Engineer: The surface our nanobody covers on this Actinomycetes beta/gamma crystallin is a patch of strands and loops, mixing exposed hydrophobic side chains with polar ones.

The target sequence is: MRRTATALGCLALATALPVASAAPAQAAQGTLTVGFQRFENPSGCYTASLWPMSVQNDADTRAVVYSGPDCTGEQVGVVEPGESGVFEFGTSVRID

The starting nanobody is: EVQLVESGGGLVQAGGSLRLSCVASGIGANLDFMAWYRQPPGNERDWVATILREKIYYADSVKGRFTVSRDNAKNTLYLQMNSLEPEDTATYYCWDALRIIWGQGTLVTVSS

Predicted structure:
């Protein structure tokens, strides 16, 4: 006869392992589309190449549209996650 | 999904006219934010004209010669091109700026 030991459980709570999460400057998750260009996991500022400026925000953070290049000038619009917009006076868009 | 199909391109002599059509199809198609672009052979796409709801804008190079119109009942955008010049030779594309969708293009060739 052989014993079959079913070691039922000590749920040893593992010590929380250090998840070395350096989550610095995390890019948005998803896709930002500006005119022709698609930006996966976007972070920073994107200047439009087409007029009127089109923004499709399939990422998870808001995108802010500016009147000047390189996210200068006035804020002229916001594109929330899952939304799209066309901006007559938009030139660039920031998403972080 | 929305799809755009251009037609009406062809060969025409300088001084002639053509009318291009862009038919938008699919659920949610509308013509509130549309543009015409053109791509001359070997060059980048150049802006031609834009509709933003009630406003219509033209590039300086085509102003007075080209007219944009639309028929919302047919979901069709038109580009009437008059007084064509050899420099107007290009593949013409319609663009839905809101949905970020291009048509396949229609070739216009203007001969001297």
């Amino acid at each position: 006869m052989r014993r079959t030991a079913t070691a039922l459980g000590c749920l040893a709570l593992a010590t929380a392992l250090p998840v070395a999460s350096a989550a610095p400057a995390q890019a948005a998750q998803g896709t930002l589309t500006v005119g022709f260009q698609r930006f996966e996991n976007p972070s920073g500022c994107y200047t439009a190449s087409l007029w009127p400026m089109s923004v499709q925000n399939d990422a998870d953070t808001r995108a802010v549209v500016y009147s000047g290049p390189d996210c200068t000038g006035e804020q002229v619009g916001v594109v929330e996650p899952g939304e799209s917009g066309v901006f007559e006076f938009g030139t660039s868009v920031r998403i972080d | 999904e929305v799809q755009l199909v251009e037609s009406g391109g062809g060969l025409v002599q300088a001084g002639g006219s053509l009318r291009l059509s862009c038919v938008a199809s699919g659920i949610g198609a509308n013509l509130d934010f549309m543009a015409w672009y053109r791509q001359p052979p070997g060059n980048e796409r150049d802006w031609v004209a834009t509709i933003l709801r009630e406003k219509i804008y033209y590039a300086d190079s085509v102003k007075g010669r080209f007219t944009v119109s639309r028929d919302n009942a047919k979901n069709t955008l038109y580009l009437q091109m008059n007084s064509l010049e050899p420099e107007d030779t290009a593949t013409y594309y319609c663009w839905d700026a809101l949905r970020i969708i291009w048509g396949q293009g229609t070739l216009v060739t203007v001969s001297s």

How do they meet?

Analyst: Numbering each chain sequentially, without an antibody scheme, the binder's framework and CDR2 surround target L50, W51 and P52. CDR2 also reaches target E88, while CDR3 lies against target S54 and V86. All structures here are computed, and each change's effect is inferred from a model's assessment of the interface, not measured.

Engineer: The first round is W95→Q/I100→G in CDR3. Both original residues touch target S54, with W95 also on target L50 and I100 on target T33. Is binding tightened or loosened?

Analyst: Greatly loosened, by the look of the prediction. The model cannot place the variant reliably, so no contacts explain the loss, and neither change can be blamed alone.

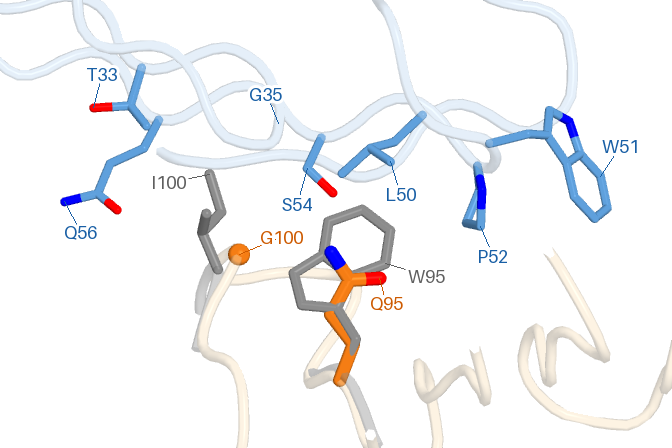
W95→Q/I100→G overlaid on the earlier pose near target T33, L50 and S54, with old side chains gray, new ones orange and target residues blue. These views use one predicted model apiece and draw its polar contacts as dashes; the discussion ignores those that don't recur across predictions.

Engineer: In CDR1, F33 rests on target V86, and in CDR2, K55 forms a salt bridge with target E88. Does F33→W/K55→Y enhance binding?

Analyst: No, predicted binding falls sharply, with no dependable pose. Tyrosine cannot supply lysine's positive charge, and tryptophan may be too bulky.

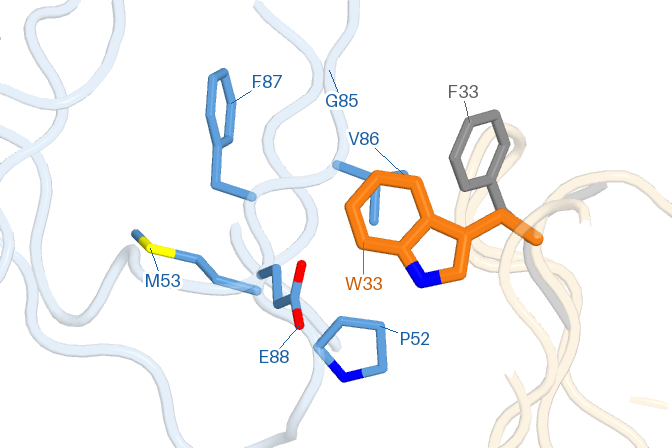
F33→W overlaid on the earlier pose, near target P52, V86 and E88.

Engineer: Characterise the effect of A97→L/I100→G. A97 touches target V86 and makes a backbone hydrogen bond to target S54, while I100 lies against target T33 and S54.

Analyst: Favourable: predicted binding improves, and this becomes the running best. L97 covers target P52, S54 and V86. Backbone hydrogen bonds now join L97 to target Q56, L98 to target Q56 and S84, and G100 to target R38. Binder W95 gains target F36, though binder L52 and W102 lose some packing. Together, the changes probably let CDR3 settle closer along the strands.

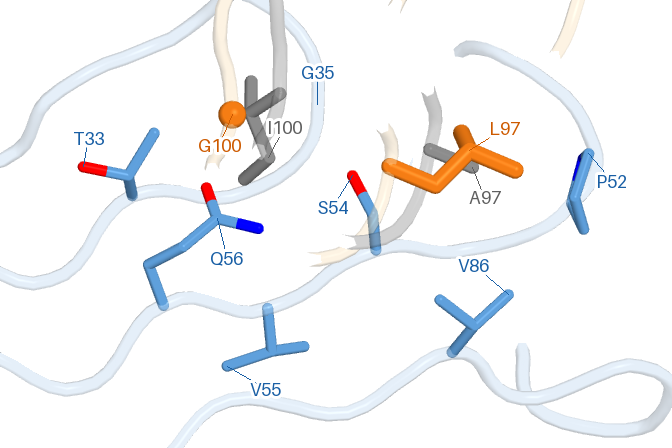
A97→L/I100→G with target P52, S54, Q56 and V86.

Engineer: With that pair carried forward, L52 touches target E88, while Y57 lies against target W51 and hydrogen-bonds to the same glutamate. Does L52→W/Y57→R tighten or loosen binding?

Analyst: It loosens it greatly in the model, which finds no convincing placement. Arginine could complement the glutamate, but losing the tyrosine ring or crowding CDR2 may outweigh that.

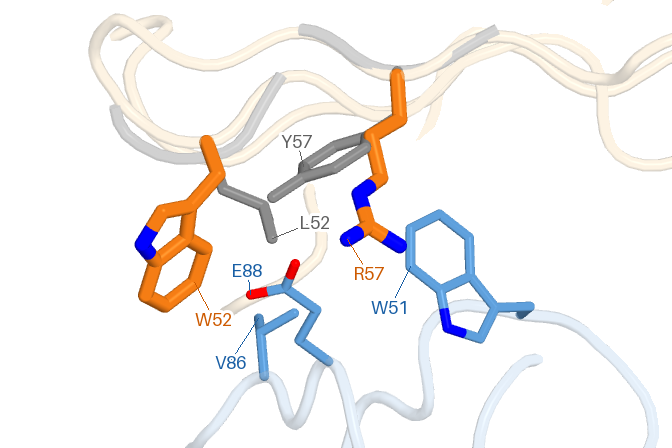
L52→W/Y57→R overlaid on the earlier pose, near target W51, V86 and E88.

Engineer: Y57→N/L98→I replaces that tyrosine and the leucine lying along target S84, G85 and V86. Does it enhance binding?

Analyst: No, it is predicted to reduce binding severely, leaving the pose uncertain. Asparagine may be too short to span target W51 and E88, though isoleucine's branching could also matter.

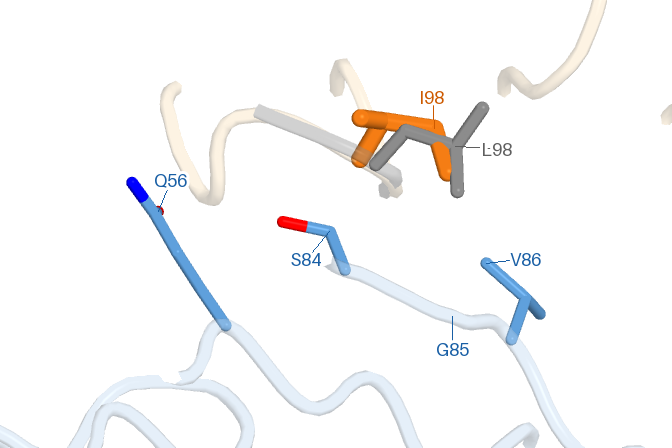
L98→I with target Q56, S84, G85 and V86.

Engineer: How would you characterise W95→V/R99→Q? W95 sits against target G35, F36 and L50, while R99 only grazes target Q56.

Analyst: Very unfavourable: modelled binding suffers. V95 makes no consistent contact, and Q99 remains peripheral. Binder L97 loses target S54, and G100 loses its bond to target R38. Valine probably lacks the reach to engage the target loop.

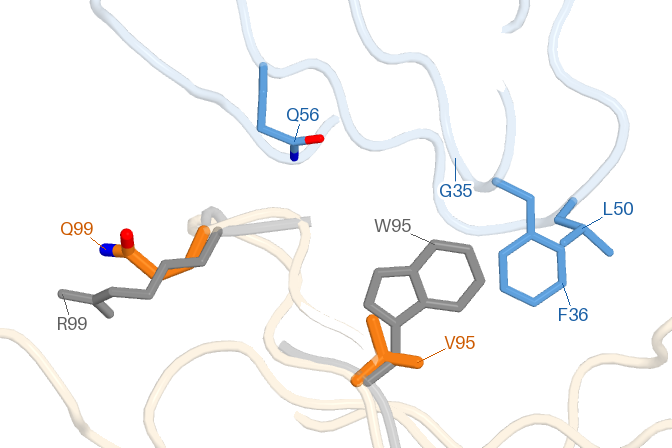
W95→V/R99→Q with target G35, F36, L50 and Q56.

Engineer: Y57→D/R99→L changes the tyrosine on target W51 and E88 and the arginine near target Q56. Is binding tighter or looser?

Analyst: Much looser, going by the prediction. D57 touches target V86 instead, L99 has no stable partner, and binder L97 and L98 lose their bonds to target Q56. Repulsion between aspartate and target E88 may help displace the binder.

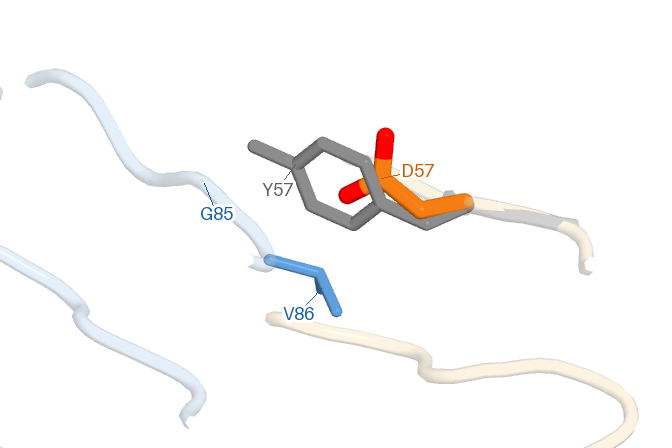
Y57→D near target G85 and V86, with the old binder overlaid on the new pose.

Engineer: F33 and L97 share target V86, and L97 also reaches target P52, S54 and Q56. Does F33→Y/L97→V improve binding?

Analyst: No, computed binding declines. Both new residues keep target V86, but V97's backbone bonds to target S54 instead of Q56, and binder L98 loses both backbone bonds. This resembles the starting arrangement, suggesting that CDR3 slips back.

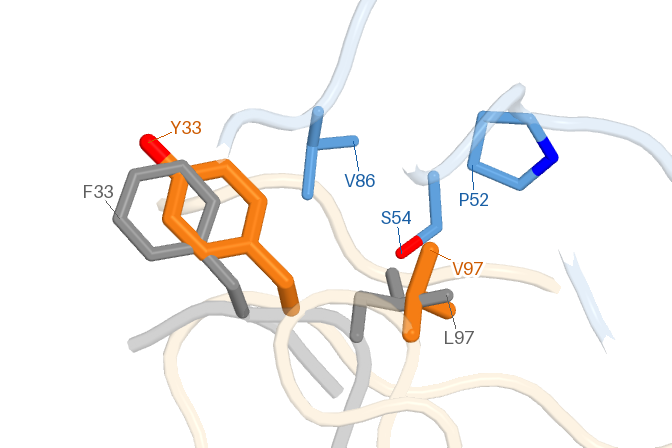
F33→Y/L97→V with target P52, S54 and V86.

Engineer: Characterise W95→F/L97→I, which replaces the tryptophan on target G35, F36 and L50 and the leucine on target P52, S54 and V86.

Analyst: Neutral: predicted binding is about the same, so the running best stays. F95 keeps target F36 and L50, and I97 keeps target P52 and V86. Backbone bonds to target S84 and R38 disappear, but binder R99 gains one to target Q56 and binder W102 regains target L50, which may compensate.

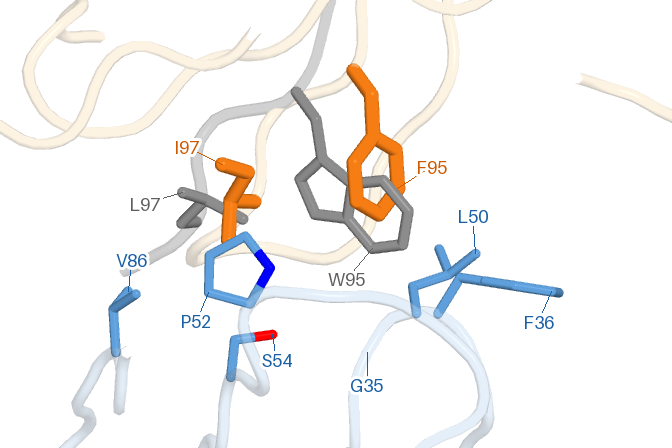
W95→F/L97→I with target F36, L50, P52 and V86.

Engineer: L52 touches target E88, and G100's backbone bonds to target R38. With L52→N/G100→A, is binding tightened or loosened?

Analyst: Loosened considerably, the model suggests, and no trustworthy pose emerges. Asparagine gives up hydrophobic surface and alanine restricts the backbone more than glycine, so either could contribute.

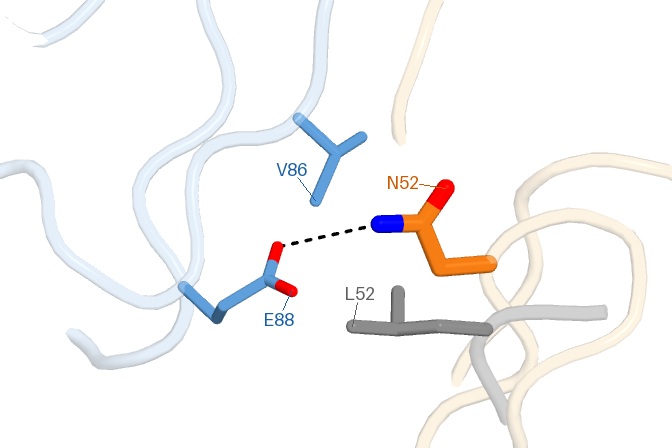
L52→N with target V86 and E88.

Engineer: Does L97→S/R99→D enhance binding? It removes the leucine covering target P52, S54 and V86 and the arginine brushing target Q56.

Analyst: No, it reduces predicted binding. The binder adopts a different pose, with S97 against target F36 and D99 making no lasting contact. Serine is probably too small and polar to hold the hydrophobic patch.

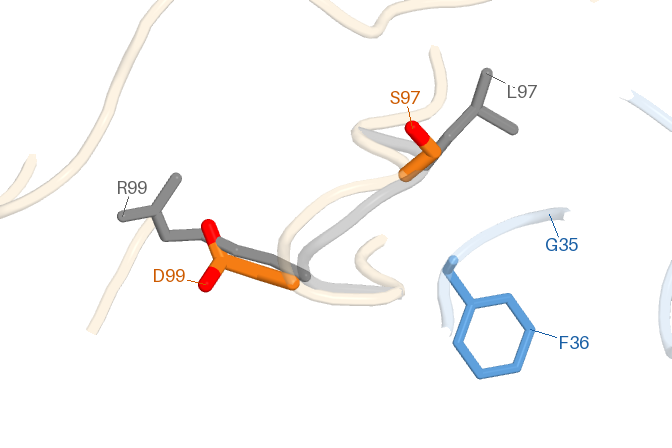
L97→S/R99→D near target G35 and F36, with the old binder overlaid on the new pose.

Engineer: L97 and G100 make backbone bonds to target Q56 and R38, respectively. What is the effect of L97→P/G100→D?

Analyst: Strongly unfavourable for predicted binding. D100 forms a salt bridge with target R38, and P97 still touches target P52 and V86, but binder L98 loses both backbone bonds and W95 leaves target F36. A new charge pair apparently cannot make up for a rearranged, probably stiffer loop.

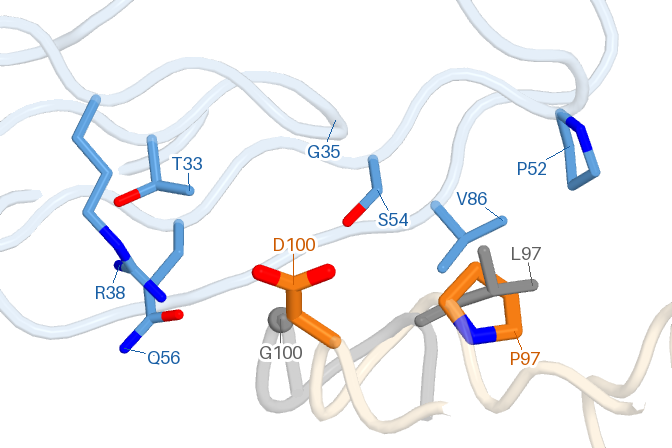
L97→P/G100→D with target R38, P52, Q56 and V86.

Engineer: F33→Y/G100→F alters the ring on target V86 and the glycine bonded to target R38. Does binding tighten or loosen?

Analyst: It loosens, by the model's account. F100 spreads over target T33, G35, S54, V55 and Q56, but Y33 has no steady partner, and binder L97 and L98 lose their bonds to target Q56. The added ring may take up space that its neighbours need.

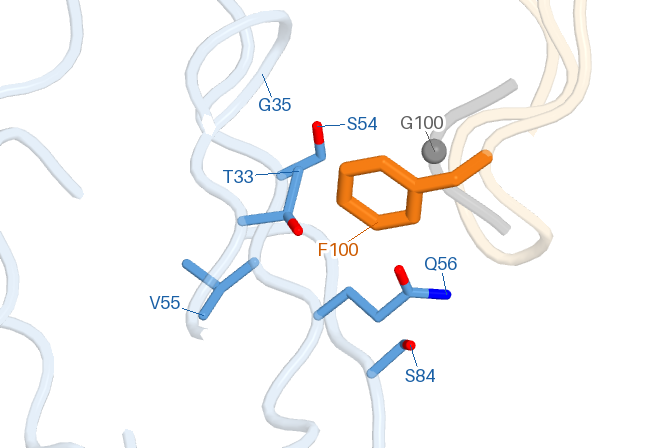
G100→F with target T33, G35, S54, V55 and Q56.

Engineer: Does Y57→K/R99→N enhance binding? Y57 spans target W51 and E88, and R99 skims target Q56.

Analyst: No, binding is expected to weaken. K57 keeps target W51 and forms a salt bridge with target E88, N99 stays marginal, and binder W95 loses target L50. A flexible lysine may support this surface less well than a rigid ring.

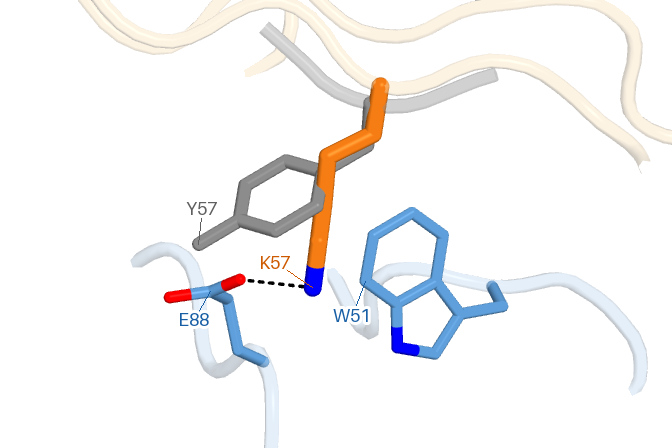
Y57→K with target W51 and E88.

Engineer: Characterise L97→F/G100→S, at the leucine on target P52, S54 and V86 and the glycine bonded to target R38.

Analyst: Unfavourable: computed binding suffers badly. F97 retains target P52 and V86, but its backbone bond moves to target S54, and S100 only brushes target T33 and Q56. Binder L98 again loses both backbone bonds, so extra bulk or reduced flexibility may unseat the loop.

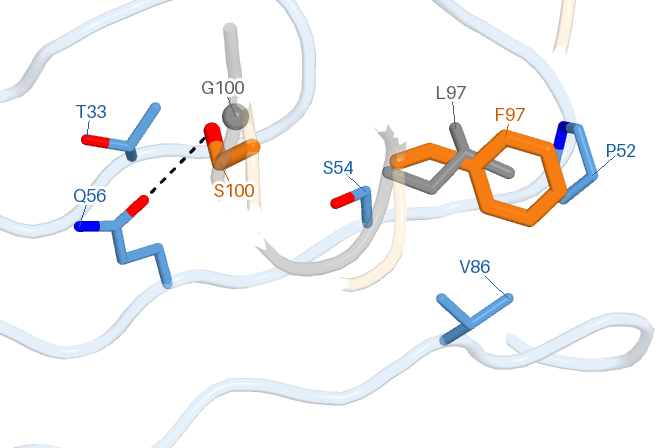
L97→F/G100→S with target T33, P52, S54, Q56 and V86.

Engineer: Y57 meets target W51 and E88, and W95 meets target G35, F36 and L50. With Y57→T/W95→F, is binding tightened or loosened?

Analyst: Loosened a great deal, as modelled. T57 loses steady contact, F95 scarcely reaches the target, and binder F33 leaves target V86. Since F95 is tolerated alongside I97, the missing tyrosine is the likelier cause, though it is not isolated.

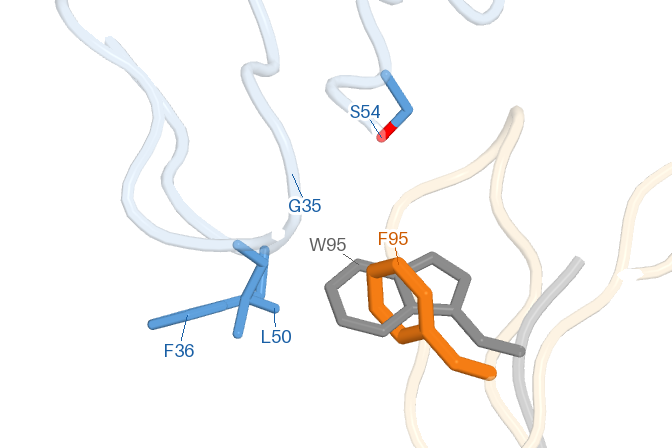
W95→F with target G35, F36, L50 and S54.

Engineer: F33 leans on target V86 and L52 on target E88. Does the F33→V/L52→V variant bind better?

Analyst: No, it is predicted to bind far worse, and its placement is unresolved. Shortening both side chains may leave a gap, but there are no reliable contacts to confirm that.

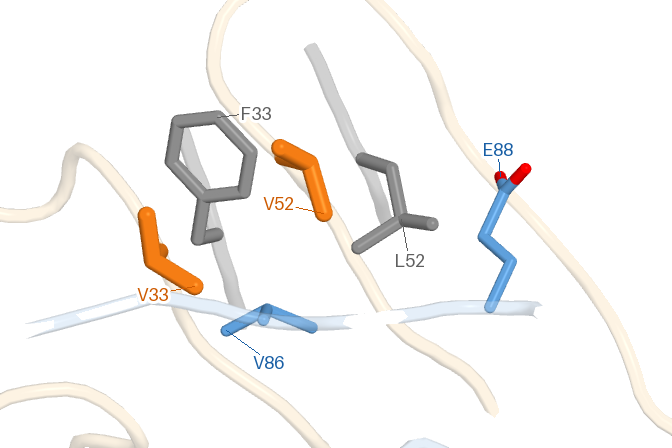
F33→V/L52→V with target V86 and E88.

Engineer: Describe the effect of L98→W/R99→I. L98 lies along target S84, G85 and V86, with backbone bonds to target Q56 and S84, while R99 hardly touches target Q56.

Analyst: Neutral: modelled binding is essentially unaltered, and the pair is not kept. W98 preserves all those contacts, and I99 remains at the edge. Position 98 may accept a larger side chain because its hydrogen bonds come from the backbone.

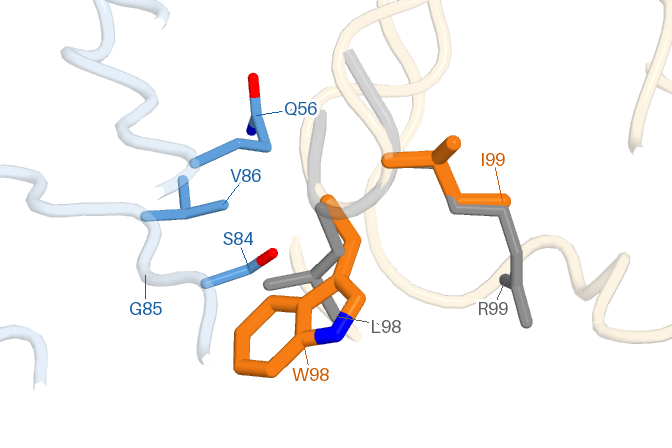
L98→W/R99→I with target Q56, S84, G85 and V86.

Engineer: F33→H/W95→Q replaces the phenylalanine on target V86 and the tryptophan on target G35, F36 and L50. Is binding tightened or loosened?

Analyst: Greatly tightened, by the look of the prediction, making this the running best. Q95 hydrogen-bonds to the backbone of target G35 and touches target F36, which binder Y37 now reaches too. H33 has no consistent contact, and binder L98 loses its bond to target Q56.

Glutamine's slim, polar side chain may satisfy the target backbone while letting the framework approach. Yet W95→Q also appears in the first round's poorly rated variant, which differs only in having F33 and A97. Any benefit therefore seems to depend on H33, L97 or both.

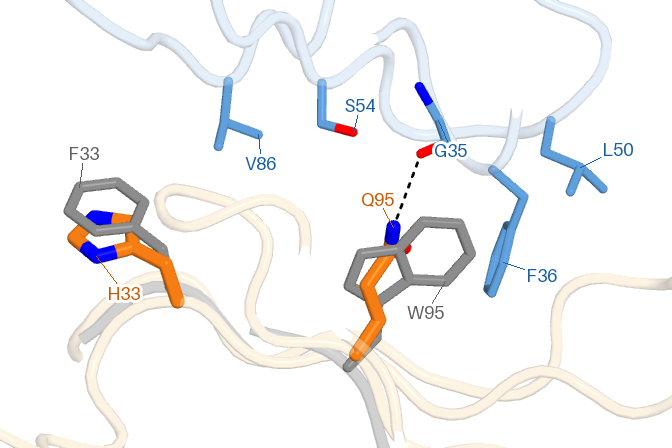
F33→H/W95→Q with target G35, F36, L50 and V86.

Engineer: Which design is best overall?

Analyst: The one carrying F33→H/W95→Q/A97→L/I100→G. It is predicted to bind far better than the start, with a confidently modelled interface.

Its sequence is: EVQLVESGGGLVQAGGSLRLSCVASGIGANLDHMAWYRQPPGNERDWVATILREKIYYADSVKGRFTVSRDNAKNTLYLQMNSLEPEDTATYYCQDLLRGIWGQGTLVTVSS

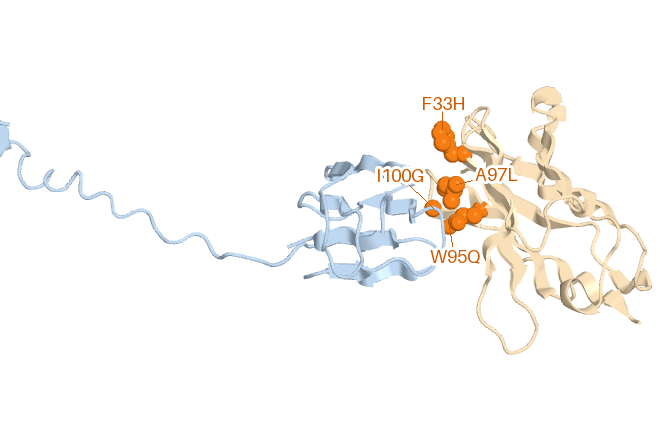
The whole final complex, with the target pale blue, the binder pale orange and side chains that differ from the start as orange spheres.

Engineer: What does this target want from a binder?

Analyst: The predictions favour broad framework cover of target F36, L50 and W51, supplied by binder Y37, R45, W47 and W102. In CDR2, they favour L52, a positive K55 and Y57 around target E88, with the tyrosine also against target W51. Every variant replacing that tyrosine fares worse.

In CDR3, they favour glutamine at 95 to reach the backbone of target G35, in the company of H33 and L97. Position 97 suits a medium hydrophobic side chain over target P52 and V86, leucine or perhaps isoleucine. Position 98 accepts leucine or tryptophan with its backbone bonded to target S84, position 99 contributes little contact, and glycine at 100 offers its backbone to target R38.

Because the changes come in pairs, these preferences are inferences. They argue against short or acidic residues at 57, valine at 95, and combinations at 97 and 100 that disturb CDR3's backbone bonds, even when they add a salt bridge or more packing.